Mutating a nanobody against an Anaplasma BON domain

The starting design is a nanobody that sits across a helical face and a neighboring strand of its target, the BON domain of an uncharacterized protein in the gshII 5' region of Anaplasma centrale. Every structure and effect on binding here comes from computation rather than experiment.

Target: DDAAILIKINKELFQHGIFSSITVRVSEGRVLLTGTVDSPDKRLKAERVAWQQSEVKEVVNEIAVDK

Starting nanobody: EVQLVESGGGLVQPGRSLTLSCAASGFTFDDNIMGWYRQAPGKQRELVAAINSDGTRYADSVKGRFTISRDNAKNSIYLQMNSLRPEDTALYYCALWGVSTLSGIVTNRTYWGQGTQVTVSS

In silico complex, binder last:
Amino acid sequence: DDAAILIKINKELFQHGIFSSITVRVSEGRVLLTGTVDSPDKRLKAERVAWQQSEVKEVVNEIAVDK
Amino acid sequence: EVQLVESGGGLVQPGRSLTLSCAASGFTFDDNIMGWYRQAPGKQRELVAAINSDGTRYADSVKGRFTISRDNAKNSIYLQMNSLRPEDTALYYCALWGVSTLSGIVTNRTYWGQGTQVTVSS
């Protein structure tokens, strides 16, 4: 269920303090991440959070890092 | 339709306290992230505090002075602002991070209130 995936991703992003800068789109178990963060570590964290959801089949990370 | 109604802003002296309220309606999911942003004239909008069922987050500039809380039965949040400073002067917006679906794509979506003005001035 794509909505359940998104809700879980949002909760994890909140716990890591990066929820407000990232847009998450989910369709058929495929996750697209967009937005802007201020470090590569945050970009990688968002991708890891998405992959941790067992129903996720693909993650495309288009988050920009604003140096 | 989602509506966010802020209240509680005003003019206060430095060092005093103020409580903001925000009621959400038209939305039925009860584990949404809600929070407060603020925007001072000539500055970018910044996150002040956010809350969900698991916990709270605060901007470094307000930690120890502001407290966010939530009443799930009323789908409302509150911001207790203590030890107010002139730099806290801003338009404060309530925000709700919800979920929307369009053409089979599920997306997080942020809903905004109209804002309530807080002015801290001697």
């Amino acid at each position: 269920d794509d909505a359940a995936i998104l809700i879980k991703i949002n909760k994890e992003l909140f716990q890591h303090g990066i929820f407000s800068s990232i847009t998450v789109r989910v369709s058929e178990g495929r996750v697209l991440l967009t937005g802007t963060v201020d470090s590569p570590d945050k970009r990688l964290k968002a991708e890891r959070v998405a992959w941790q959801q067992s129903e996720v089949k693909e993650v495309v990370n288009e988050i920009a890092v604003d140096k | 339709e989602v509506q966010l109604v802020e209240s509680g802003g005003g003019l206060v002296q430095p060092g005093r306290s103020l409580t903001l309220s925000c009621a959400a309606s038209g939305f039925t999911f009860d584990d949404n992230i809600m929070g407060w942003y603020r925007q001072a004239p000539g500055k970018q909008r910044e996150l002040v505090a956010a809350i969900n069922s698991d916990g709270t987050r605060y901007a470094d500039s307000v930690k120890g002075r502001f407290t966010i809380s939530r009443d799930n039965a009323k789908n409302s949040i509150y911001l207790q602002m203590n030890s107010l400073r002139p730099e806290d002067t801003a338009l404060y917006y309530c925000a709700l991070w919800g979920v929307s679906t369009l053409s089979g794509i599920v997306t997080n979506r942020t809903y905004w209130g109209q804002g309530t003005q807080v002015t801290v001035s001697s």

Numbering is sequential along each chain, not by an antibody scheme. Binder residues I33, L47, A50, N52 and W97 gather around target F14 and F19. In the binder's CDR2 loop, D54 forms a salt bridge with target K11, and R57 hydrogen-bonds to the backbone of target F14 and Q15. CDR3 follows the strand, with binder V106 and N108 bonding backbone to backbone with target V26 and V24. This design is the first running best.

Trial 1 makes the mutations I33->F, D54->H, W97->Q and V99->F, and predicted binding holds about steady. Binder F99 reaches more of the target helix, but Q97 largely lets go of target F19, and the salt bridge to target K11 becomes a hydrogen bond. Gains and losses may cancel. The starting design stays.

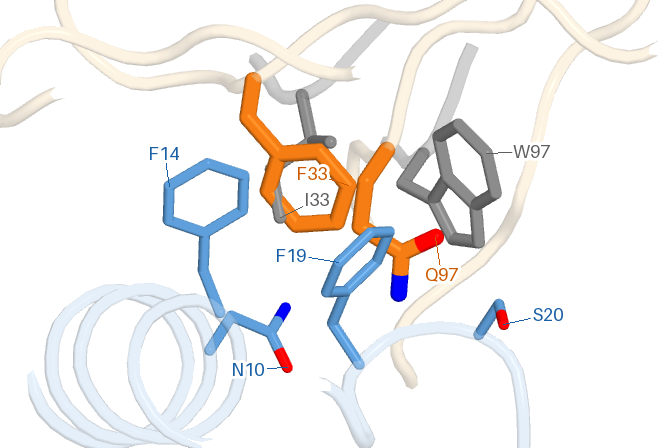
I33->F and W97->Q near target N10, F14, F19 and S20, with old side chains gray, new ones orange and target residues blue. The close-ups each come from a single predicted structure, whose polar contacts are dashed; a bond that most other predictions lack is treated as absent in the text.

With D54->V, R57->Y, I105->V and N108->M in trial 2, the binder's predicted hold tightens. Binder V54 rests against target K11 and Q15, Y57 against target F14 and G17, and M108 leaves the strand for target L6, I7 and N10. Several polar bonds give way to nonpolar packing, which may help because burying polar groups means stripping off their water. No single mutation can be credited, and all four enter the running best.

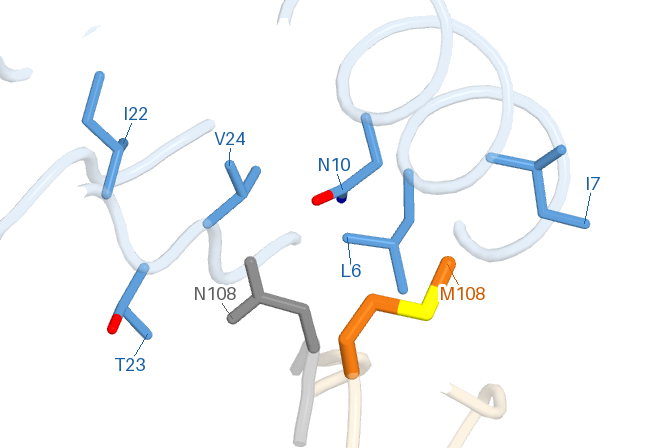
N108->M among target L6, I7, N10 and I22 to V24.

Think of trial 3, A50->Y, S53->T and V106->W, as a large predicted downgrade. The binder cannot be placed reliably, so there are no new contacts to read. Binder A50 had sat against target F14 and F19, and V106 against target D2, A3 and L6. Either site may lack room for a ring.

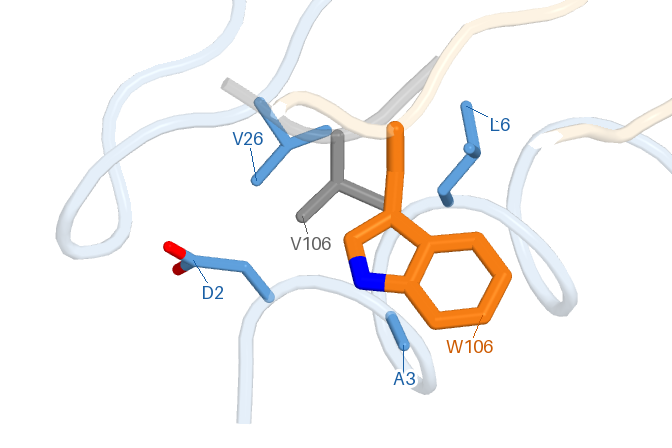
V106->W with target D2, A3, L6 and V26.

With N52->M and S103->G in trial 4, predicted binding improves. Binder M52 keeps the contact with target F14 and adds target K11, plausibly because flexible methionine can lie along the hydrocarbon part of lysine. Binder position 103 has no stable contact before or after, though glycine could affect the loop's shape. Both mutations are carried forward.

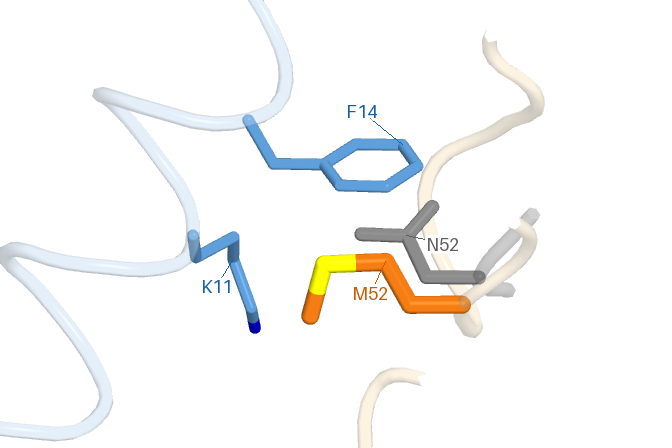
N52->M beside target K11 and F14.

Trial 5 brings I33->P, W97->L, G104->D and T107->Y, and the modelled hold loosens greatly. Binder P33 and L97 both lose target F19, and P33 also loses target F14. Binder D104 adds a hydrogen bond to target S27 but puts its negative charge near target E28. Lost packing and repulsion may both contribute.

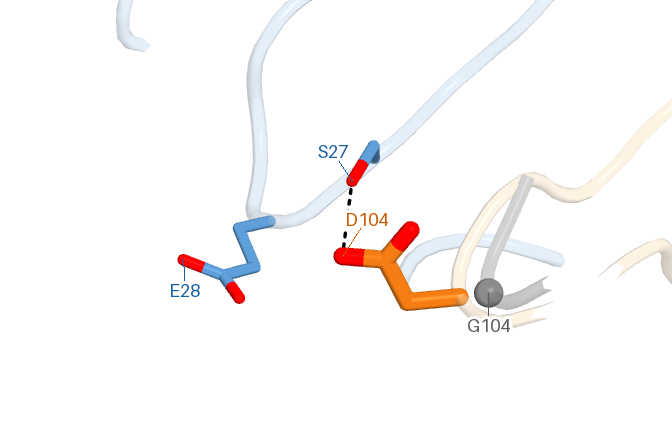
G104->D beside target S27 and E28.

Think of F29->V, I33->W and V105->W, in trial 6, as a predicted downgrade. Binder V29 gains target I7, and W105 spreads along the strand. However, binder W33 loses target F14, while L47 and A50 lose their contacts with the target's phenylalanines. New contacts elsewhere seem not to repay disturbing that patch.

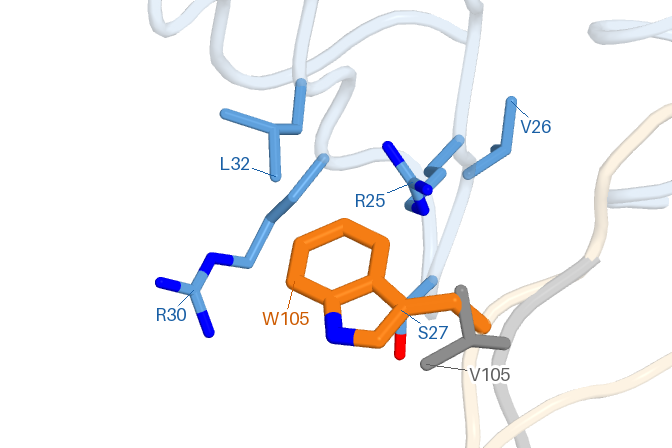
V105->W near target R25, V26, S27 and L32.

With V105->T and T107->Y in trial 7, predicted binding weakens. Binder T105 meets target R25 as valine did. Binder Y107 gives up threonine's hydrogen bond to the target V24 backbone and only grazes the surface, while M108 loses target I7. The ring may fit poorly here.

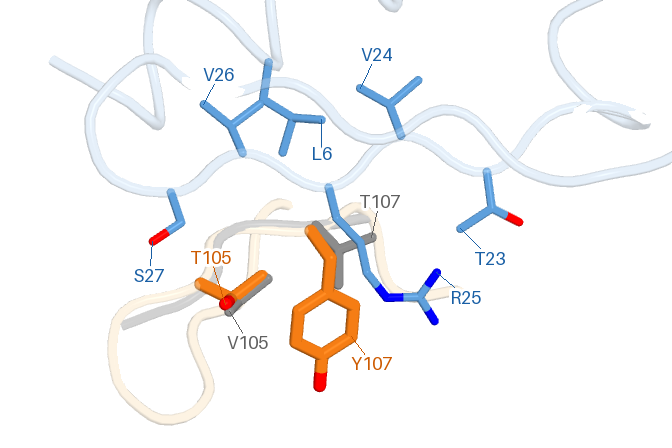
T107->Y and V105->T along target T23 to S27, near L6.

With V54->W and V105->Y in trial 8, the computed hold loosens sharply. Each ring touches more target residues than the valine it replaces, yet binder L47 and A50 lose target F19, and binder V106 loses target L6. The added bulk may lever the nanobody out of position.

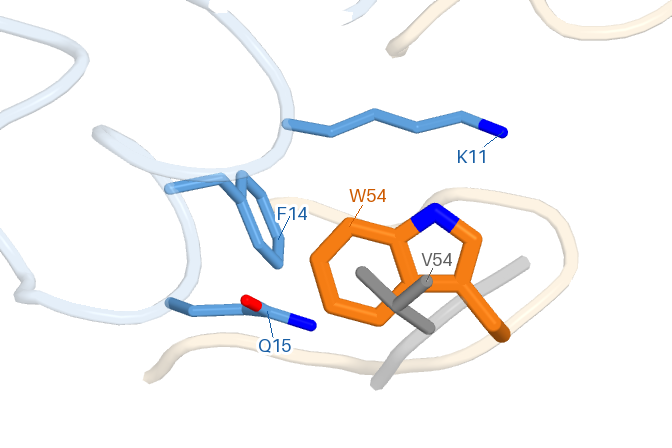
V54->W beside target K11, F14 and Q15.

Trial 9 restores four starting residues through M52->N, V54->D, V105->I and M108->N, a large predicted downgrade. The salt bridge to target K11 and the bonds from binder N108 to the strand return, but methionine packing against target L6, I7, N10 and K11 goes. This suggests that covering the helix is worth more than those polar bonds.

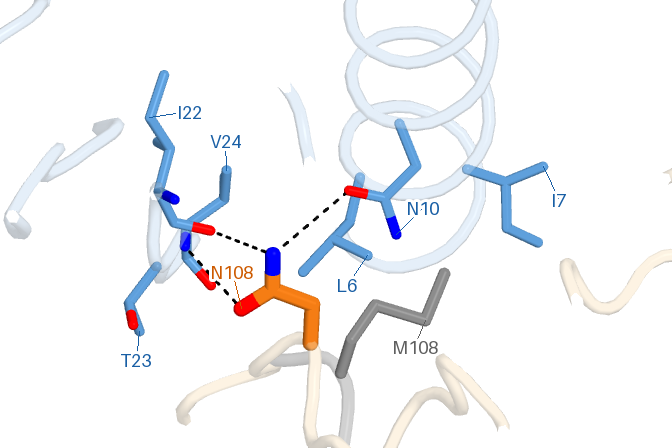
M108->N among target L6, I7, N10 and I22 to V24.

With F29->A, I33->N and V106->Y in trial 10, predicted binding weakens greatly. Polar N33 on the binder loses both target phenylalanines, and binder L47 and A50 come away from target F19. Binder Y106 keeps its backbone bond but loses target L6. Two hydrophobic patches suffer at once, which probably explains the drop.

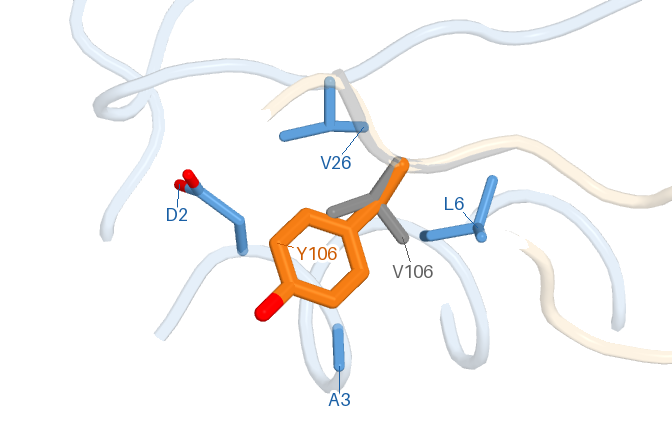
V106->Y with target D2, A3, L6 and V26.

With M52->N, V105->T and M108->N in trial 11, the predicted hold is far looser. Binder N108 again trades the helix for the strand. Binder V54 is retained, yet it loses target K11 and Q15, so its packing may depend on one or both methionines.

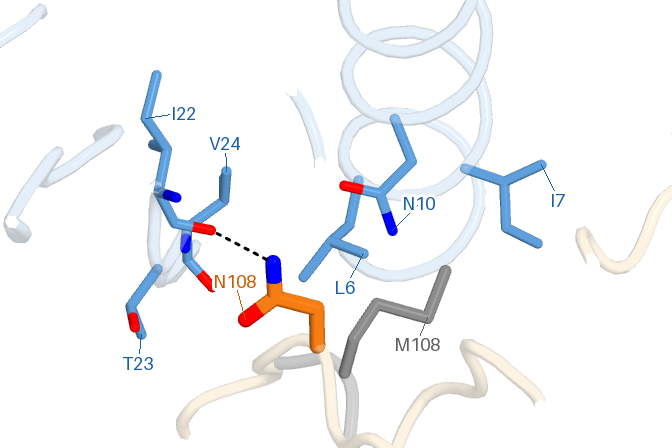
M108->N with target L6, I7, N10 and I22 to V24.

Think of trial 12, W97->N, S100->V and T107->L, as a predicted upgrade. The contacts do not readily explain it. Binder N97 only brushes target F19, V100 has no stable partner, and L107 loses the hydrogen bond to target V24. Elsewhere, binder D31 gains target I7 as M108 loses it, and binder Y57 gains target G17. All three mutations join the running best.

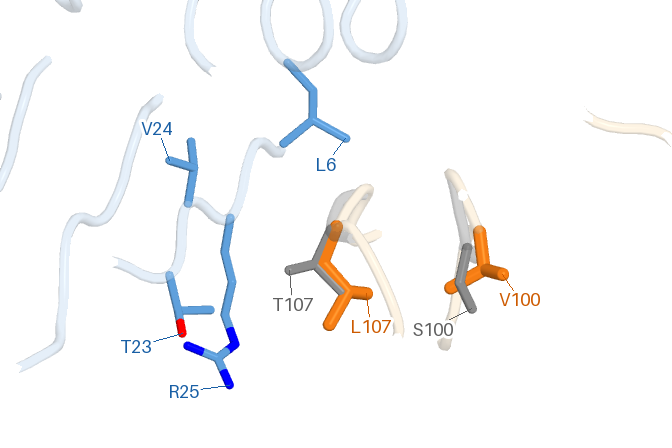
T107->L and S100->V with target L6, T23, V24 and R25.

With M52->N, L107->T and M108->N in trial 13, predicted binding weakens sharply. Hydrogen bonds appear to target N10, S20, I22 and V24, but binder N52 and V54 both lose target K11, and binder A50 loses target F14. Again, added polar bonds seem a poor exchange for packing.

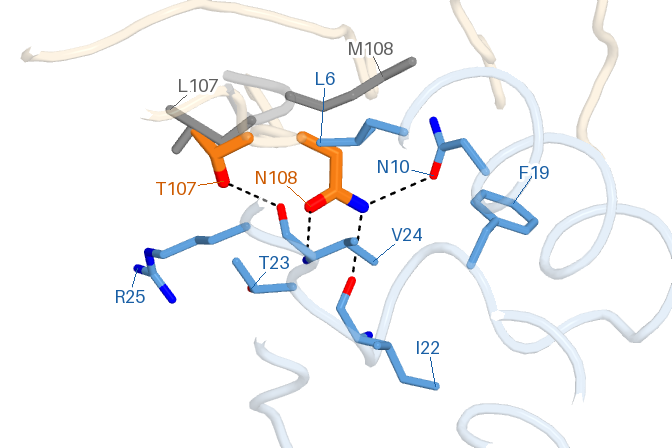
M108->N and L107->T near target N10 and I22 to R25.

With D31->S and M52->S in trial 14, the modelled hold loosens greatly. Binder S31 loses target I7, and S52 keeps target F14 but no longer reaches target K11. Binder M108 is still present, which hints that M52 matters in its own right, although the two mutations cannot be separated.

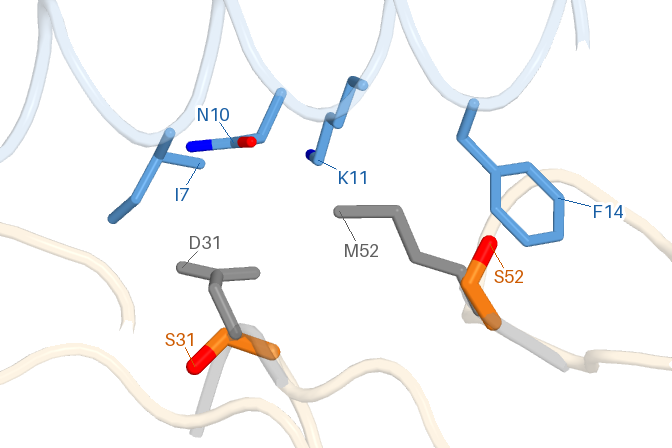
M52->S and D31->S with target I7, N10, K11 and F14.

Think of V99->I and L107->S, in trial 15, as a predicted downgrade. Binder I99 touches target L6 and I7 just as valine did, S107 settles against target R25, and Y57 loses target G17. These small shifts leave the cause unclear.

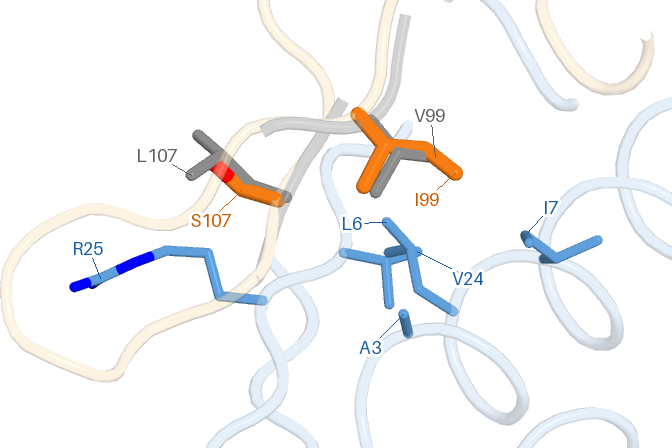
V99->I and L107->S with target A3, L6, I7, V24 and R25.

With I51->W and V54->H in trial 16, predicted binding weakens. Binder position 51 hardly meets target F14 with either side chain. Binder V54 had lain against target K11, F14 and Q15, whereas the larger, more polar histidine only skims K11, making it the likelier cause.

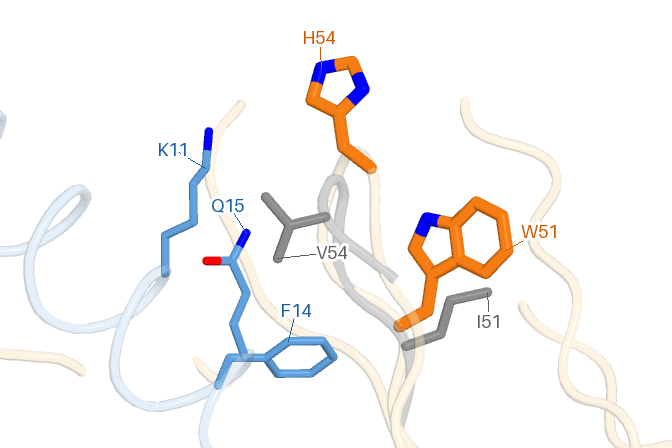
V54->H and I51->W near target K11, F14 and Q15.

With V106->I and L107->Y in trial 17, the computed hold loosens. Binder I106 keeps valine's contacts and Y107 leans on target R25. Binder D31 and V99 lose target I7, although F29 picks it up, so the larger side chains may shift the loops on the helix.

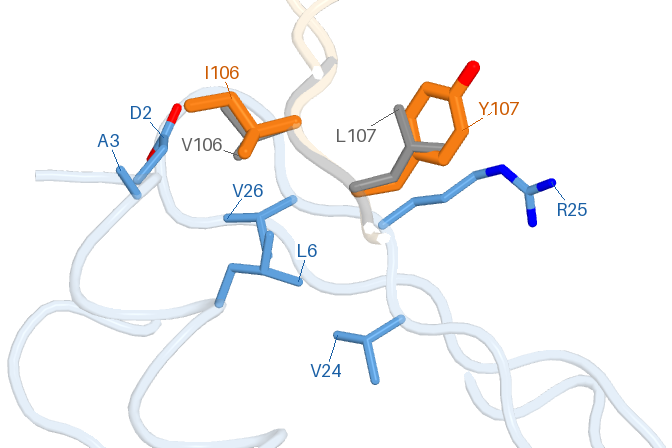
V106->I and L107->Y with target D2, A3, L6 and V24 to V26.

The best design overall comes from trial 12 and is predicted to bind far better than the start. It carries N52->M, D54->V, R57->Y, W97->N, S100->V, S103->G, I105->V, T107->L and N108->M.

Final nanobody: EVQLVESGGGLVQPGRSLTLSCAASGFTFDDNIMGWYRQAPGKQRELVAAIMSVGTYYADSVKGRFTISRDNAKNSIYLQMNSLRPEDTALYYCALNGVVTLGGVVLMRTYWGQGTQVTVSS

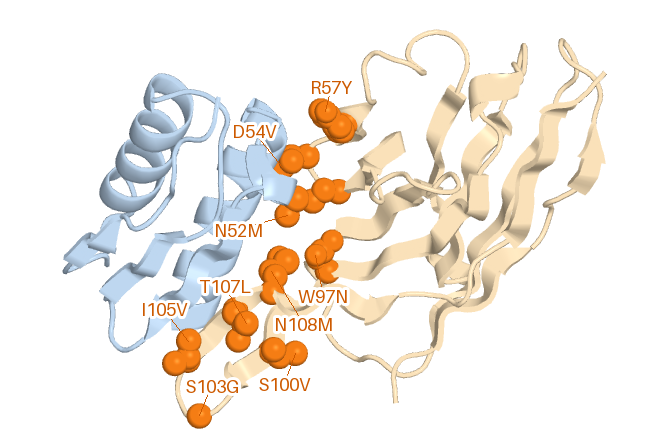
The final complex, with the target pale blue, the binder pale orange and side chains that differ from the start as orange spheres.

The predictions favor a binder that covers this target's helical face with nonpolar side chains of modest bulk. Binder I33, L47 and A50 enclose the target's F14 and F19 patch, with Y57 nearby on target G17. Binder M52 and V54 cover target K11 and F14, V99 meets target L6 and I7, and M108 lies against target N10. Along the strand, the favored arrangement has backbone bonds from binder G104 and V106 to target S27 and V26, with compact V105 against target R25.

The predictions disfavor designs that replace the methionines with short polar residues, put proline or asparagine at binder position 33, or bring an acid near target E28. They also disfavor designs with aromatic rings at binder positions 50, 54 and 105 to 107. Because the mutations came in groups, each preference is an inference, but extra hydrogen bonds and larger side chains repeatedly fail to make up for lost packing on the helical face.